# Point mutations in a nanobody against a Chitinophagaceae lipocalin family protein

Target, a lipocalin family protein from Chitinophagaceae (possibly a single domain): MKKMILSMVAFAALVYSCSKDDDKDSTNELIVGKWSMESQYRNVVTNNVGKRDTTKFPAGIQTWEFTSNGKAYIYVMTAGGAARDTGDYSISGSNVIIKQKALADTFKLVTISSSSLQAYKKLISSSTKYTEYWFNYKKQ

Starting binder, a 116-residue nanobody: QVQLVESGGGLVQPGGRLRLSCAASGFTLSLYLMQWYRQSPGTERELVAAIQPRSTSTDYGDSVKGRFTISRDNAKTTVYLEMNSLKPEDTATYYCSAWRRSMLYWGRGTQVTVSS

The site lies mostly on the target's β-strands. The binder's CDR3 meets hydrophobic target residues, including I74, V76, F107 and F135, along with the acidic D105. CDR1, CDR2 and framework residues meet the target's M77 and the loop that follows it.

All structures and effects on binding are computed estimates, not measurements. Numbering is sequential along each chain and follows no antibody scheme. Each variant is compared with the reference, the best design so far, which at first is the starting binder.

## 1. Q35V

In the binder's CDR1, Q35 hydrogen-bonds to the backbone of target M77 and A79 and rests against T78. With Q35V, the binder is expected to bind far less tightly.

V35 makes no stable contact, and binder W99 loses target A83. Valine is shorter and its side chain cannot form hydrogen bonds, which probably leaves this target loop poorly held.

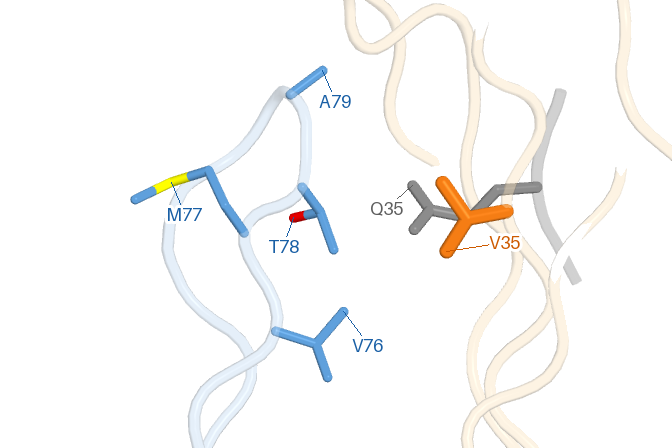
Q35V, with the old side chain in gray, the new one in orange, and target V76, M77, T78 and A79 in blue. In every panel, a dashed line is a polar contact in that particular model; a bond that most other predictions lack is treated as absent in the text.

## 2. R101N

The binder's R101, in CDR3, forms a salt bridge with target D105 and lies against Q100 and L103. The predicted verdict on R101N is much weaker binding.

N101 touches target L103 and D105 but makes no salt bridge. Binder Q35 and Y37 also lose hydrogen bonds to target A79 and M77, respectively, suggesting that arginine helps seat the wider interface.

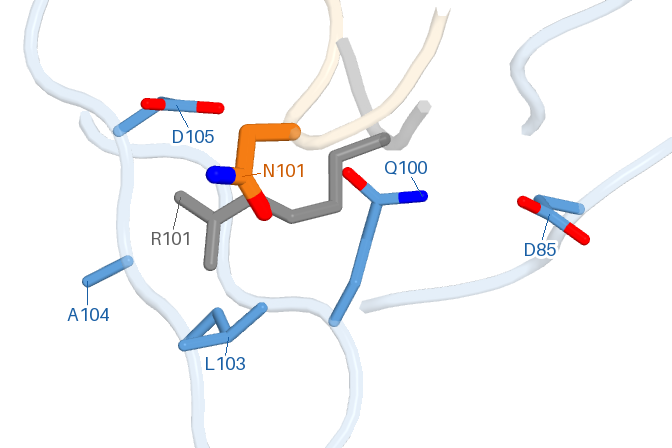
R101N beside target Q100, L103 and D105.

## 3. R101K

R101K puts another positive side chain in place of the arginine that pairs with target D105. Computed binding deteriorates sharply relative to the reference.

The variant cannot be placed reliably on the target. Charge alone appears insufficient, perhaps because lysine lacks the reach and hydrogen-bonding geometry of arginine's guanidinium group.

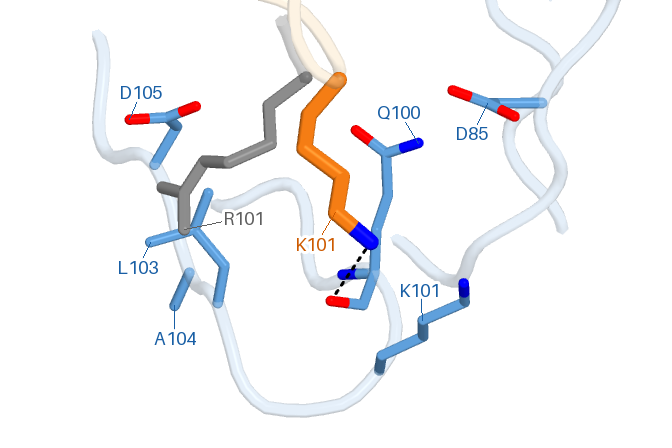
R101K near target D85, Q100, L103 and D105.

## 4. R100G

The binder's R100, also in CDR3, only grazes target L103. If R100G is introduced, binding is predicted to weaken greatly.

No dependable bound structure emerges, and so slight a contact does not explain the loss. Glycine may make the loop too flexible to hold its binding shape.

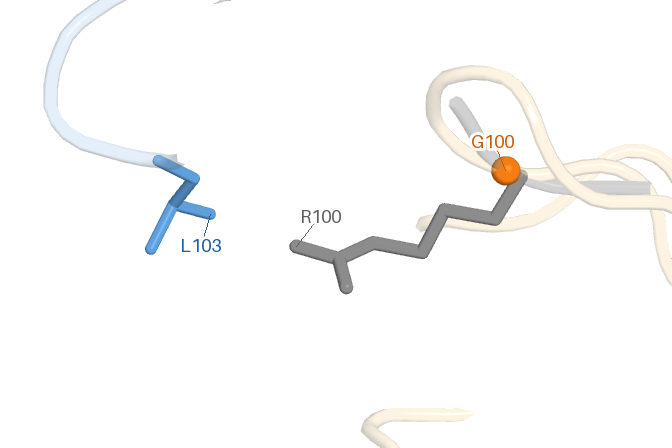
R100G next to target L103.

## 5. Y105F

Y105F removes the hydroxyl from a CDR3 tyrosine that sits against target Y133. Against the reference, it roughly ties on predicted binding and is not kept.

F105 retains target Y133 and adds L123, while binder M103 loses its contact with that same tyrosine. The hydroxyl seems to contribute little.

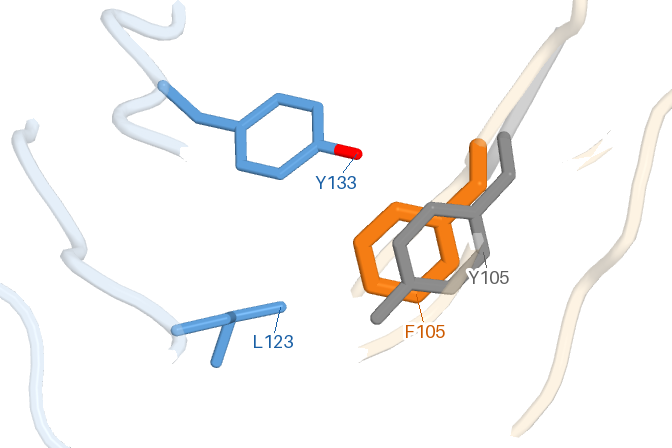
Y105F with target L123 and Y133.

## 6. Y105L

Y105L replaces the ring lying against target Y133 with a smaller aliphatic side chain. With this mutation, the binder is expected to bind more tightly, and the variant becomes the reference.

L105 still touches target Y133. Binder L104 gains a backbone hydrogen bond to target Q40, and binder Q1 and V2 reach target K129 and L123, respectively. Binder Y37 loses its hydrogen bond to target M77, and binder M103 loses target Y133. Leucine may let neighbouring segments settle closer to the target.

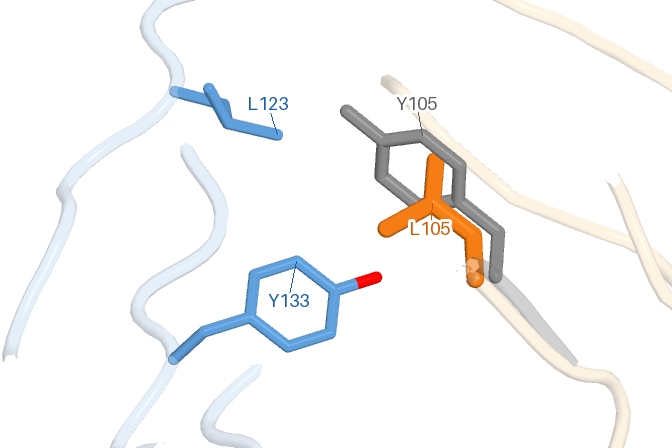
Y105L alongside target L123 and Y133.

## 7. W99N

In CDR3, the binder's W99 covers target I74, V76, A83 and D85. The computed verdict on W99N is far poorer binding.

The variant has no convincing docked arrangement. A small polar amide presumably cannot replace the broad indole ring over this largely hydrophobic patch.

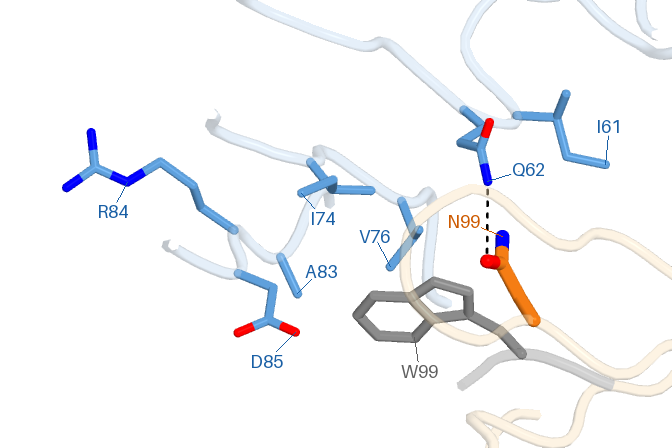
W99N among target I74, V76, A83 and D85.

## 8. M103F

The binder's M103, in CDR3, nestles among target F107, K121, L123 and F135. Modelled binding improves with M103F, which joins Y105L in the new reference.

F103 keeps these partners and adds target D105. Binder R101 gains a hydrogen bond to the backbone of target A104, and binder R100 settles against target L103, although binder R101 and S102 give up some packing. A rigid aromatic ring probably fits the phenylalanine-lined patch better than flexible methionine.

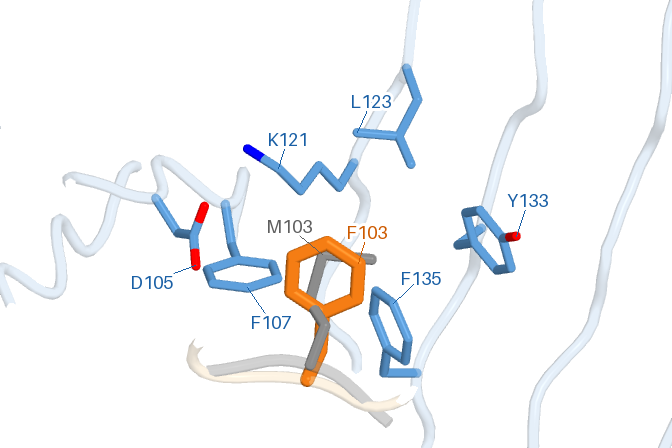
M103F among target F107, K121, L123 and F135.

## 9. R101S

Binder R101 now touches target L103, hydrogen-bonds to the A104 backbone and keeps its salt bridge with D105. If R101S is introduced, binding is expected to fall steeply.

S101 hydrogen-bonds to target Q100, and binder R100 takes over the salt bridge. Binder Q35 and W99 lose target A79 and A83, respectively. A salt bridge from the neighbouring position apparently cannot substitute for arginine at 101.

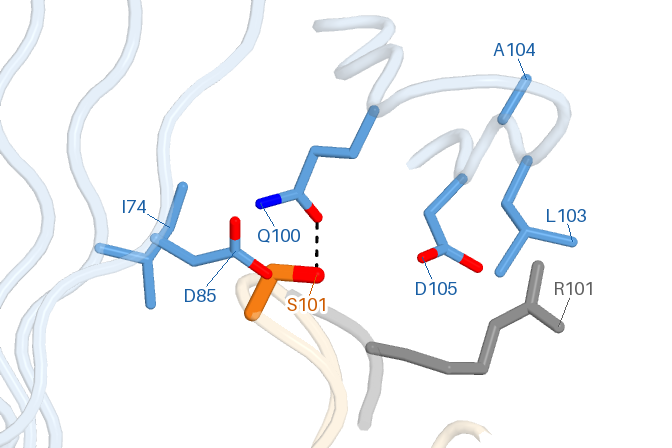
R101S near target Q100, L103, A104 and D105.

## 10. L104Y

The binder's L104, in CDR3, contacts target Q62 and V76. Against the reference, L104Y loses heavily on predicted binding.

Y104 keeps both partners and adds target M37. Despite some gains elsewhere, binder R101 loses its hydrogen bond to target A104, and binder E44 and R100 lose target P58 and L103, respectively. The larger ring may shift the binder, though these mixed changes do not clearly explain so large a drop.

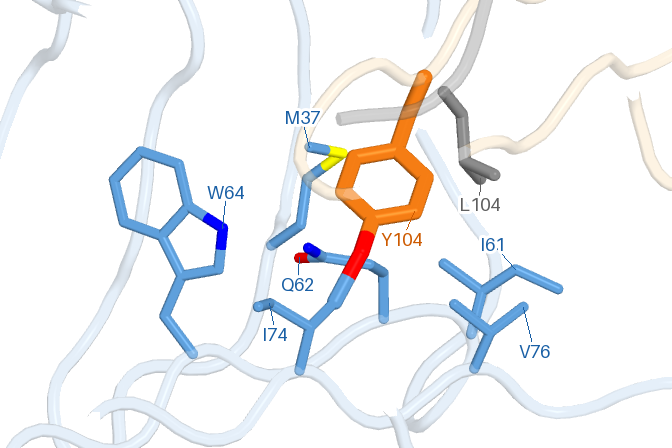
L104Y with target M37, Q62 and V76.

## 11. L33F

In CDR1, the binder's L33 leans on target T78. With L33F, the binder is expected to bind much more weakly.

Its position on the target becomes uncertain, so no new contacts can be assigned. The ring may fit poorly against a loop that suits leucine's shape.

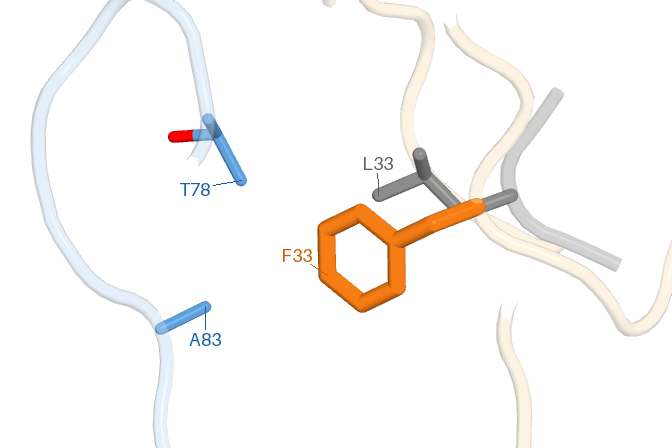
L33F beside target T78 and A83.

## 12. F103S

Binder F103 contacts target D105, F107, K121, L123 and F135. The predicted verdict on F103S is a large loss of binding.

No trustworthy complex is obtained. Serine probably leaves uncovered the nonpolar surface that both methionine and phenylalanine bury.

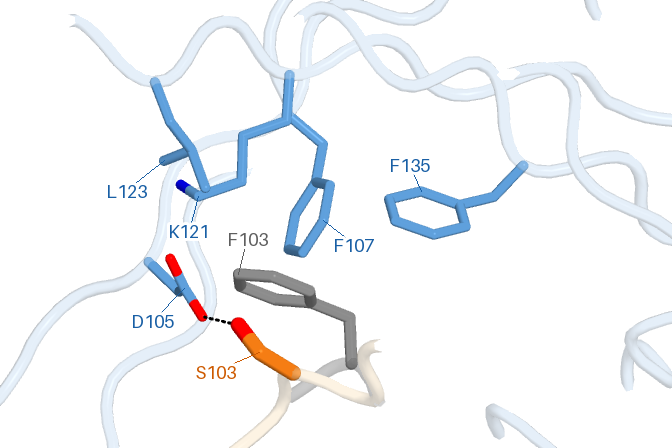
F103S amid target F107, K121, L123 and F135.

## 13. S102Y

The binder's S102, in CDR3, makes backbone hydrogen bonds to target W64, Q100 and D105. Its side chain also bonds to D105 and touches I74 and I98. With S102Y, computed binding deteriorates severely relative to the reference.

The binding mode is unresolved, so contacts offer no explanation. Tyrosine may sacrifice serine's polar interactions without finding a compensating fit.

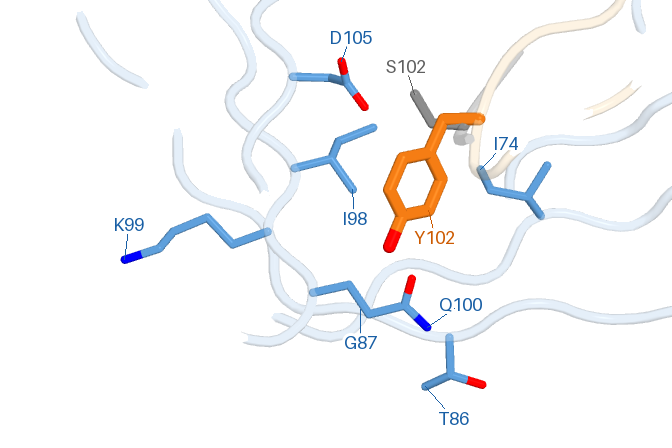
S102Y near target I74, I98, Q100 and D105.

## 14. S102W

S102W places tryptophan at the same serine, next to target I74, I98 and D105. If it is introduced, binding is predicted to stay about the same, so the reference keeps serine.

W102 retains the backbone hydrogen bond to target W64 and spreads across A72, Y73, I74, T86, G87, I98, D105 and F107. This packing plausibly offsets the lost hydrogen bonds to target Q100 and D105. Bulk alone therefore seems not to explain the tyrosine result.

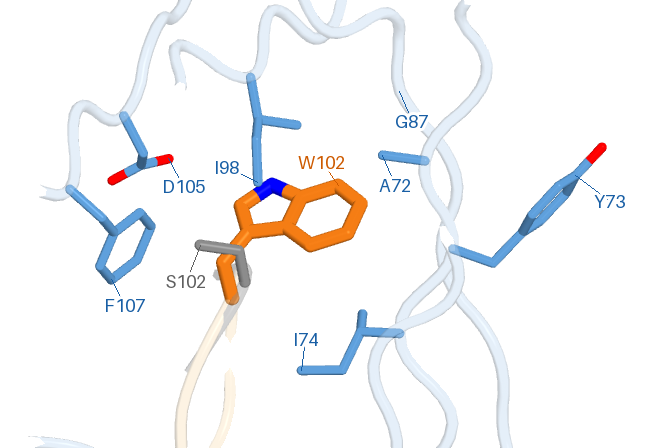
S102W among target A72, Y73, I74, G87, I98 and F107.

## 15. L33I

L33I exchanges the binder leucine on target T78 for its isomer. Against the reference, it is predicted to lose on binding by a wide margin.

The variant finds no well-defined placement. Together with L33F, this suggests that the position depends on side-chain shape and that hydrophobicity is not enough.

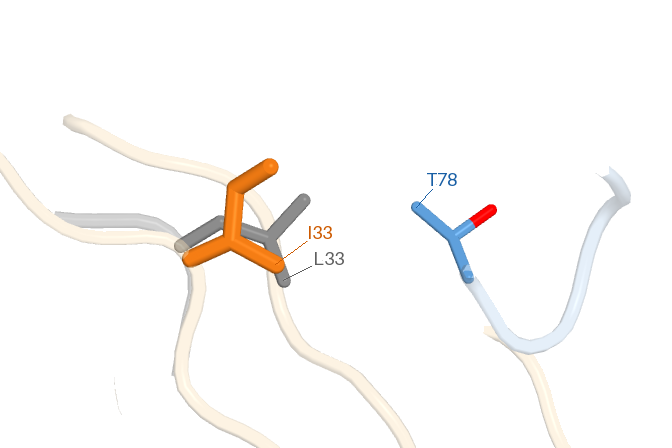
L33I next to target T78.

## 16. R101I

R101I substitutes a branched hydrophobic residue for the arginine engaging target L103, A104 and D105. With it, the binder is expected to bind far less tightly.

No reliable bound geometry results. Isoleucine's side chain offers neither a salt bridge nor a hydrogen bond, consistent with a specific need for arginine.

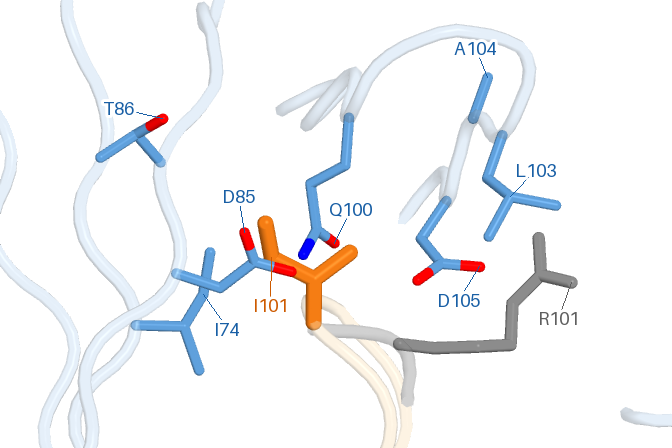
R101I, laid onto the earlier design's pose, with target Q100, L103, A104 and D105.

## The resulting design

The best design overall carries Y105L and M103F: QVQLVESGGGLVQPGGRLRLSCAASGFTLSLYLMQWYRQSPGTERELVAAIQPRSTSTDYGDSVKGRFTISRDNAKTTVYLEMNSLKPEDTATYYCSAWRRSFLLWGRGTQVTVSS

Its predicted binding is far better than that of the starting binder, and its interface is modelled with confidence.

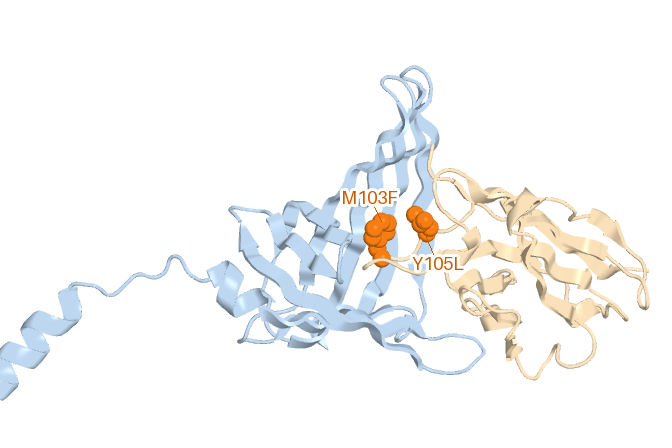
The whole final complex, with the target in pale blue, the binder in pale orange and the side chains of binder F103 and L105 as orange spheres.

## What the target wants from a binder

The predictions favor a CDR3 that combines hydrophobic packing with precisely placed polar groups. Binder W99 covers target I74 and V76, while binder position 103 prefers phenylalanine to methionine against target F107, L123 and F135. Position 101 favors arginine, paired with target D105, over every alternative tried, including lysine.

Binder position 102 accepts either hydrogen-bonding serine or broadly packing tryptophan. Leucine is preferred at 104 and 105, and its benefit at 105 is probably indirect. In CDR1, the predictions favor leucine at 33 against target T78, and glutamine at 35 to bond with the backbone of target M77 and A79.

The changes they disfavor in the binder are small polar residues at 99 or 103, glycine at 100, tyrosine at 102 or 104, valine at 35, and even conservative replacements of L33 or R101.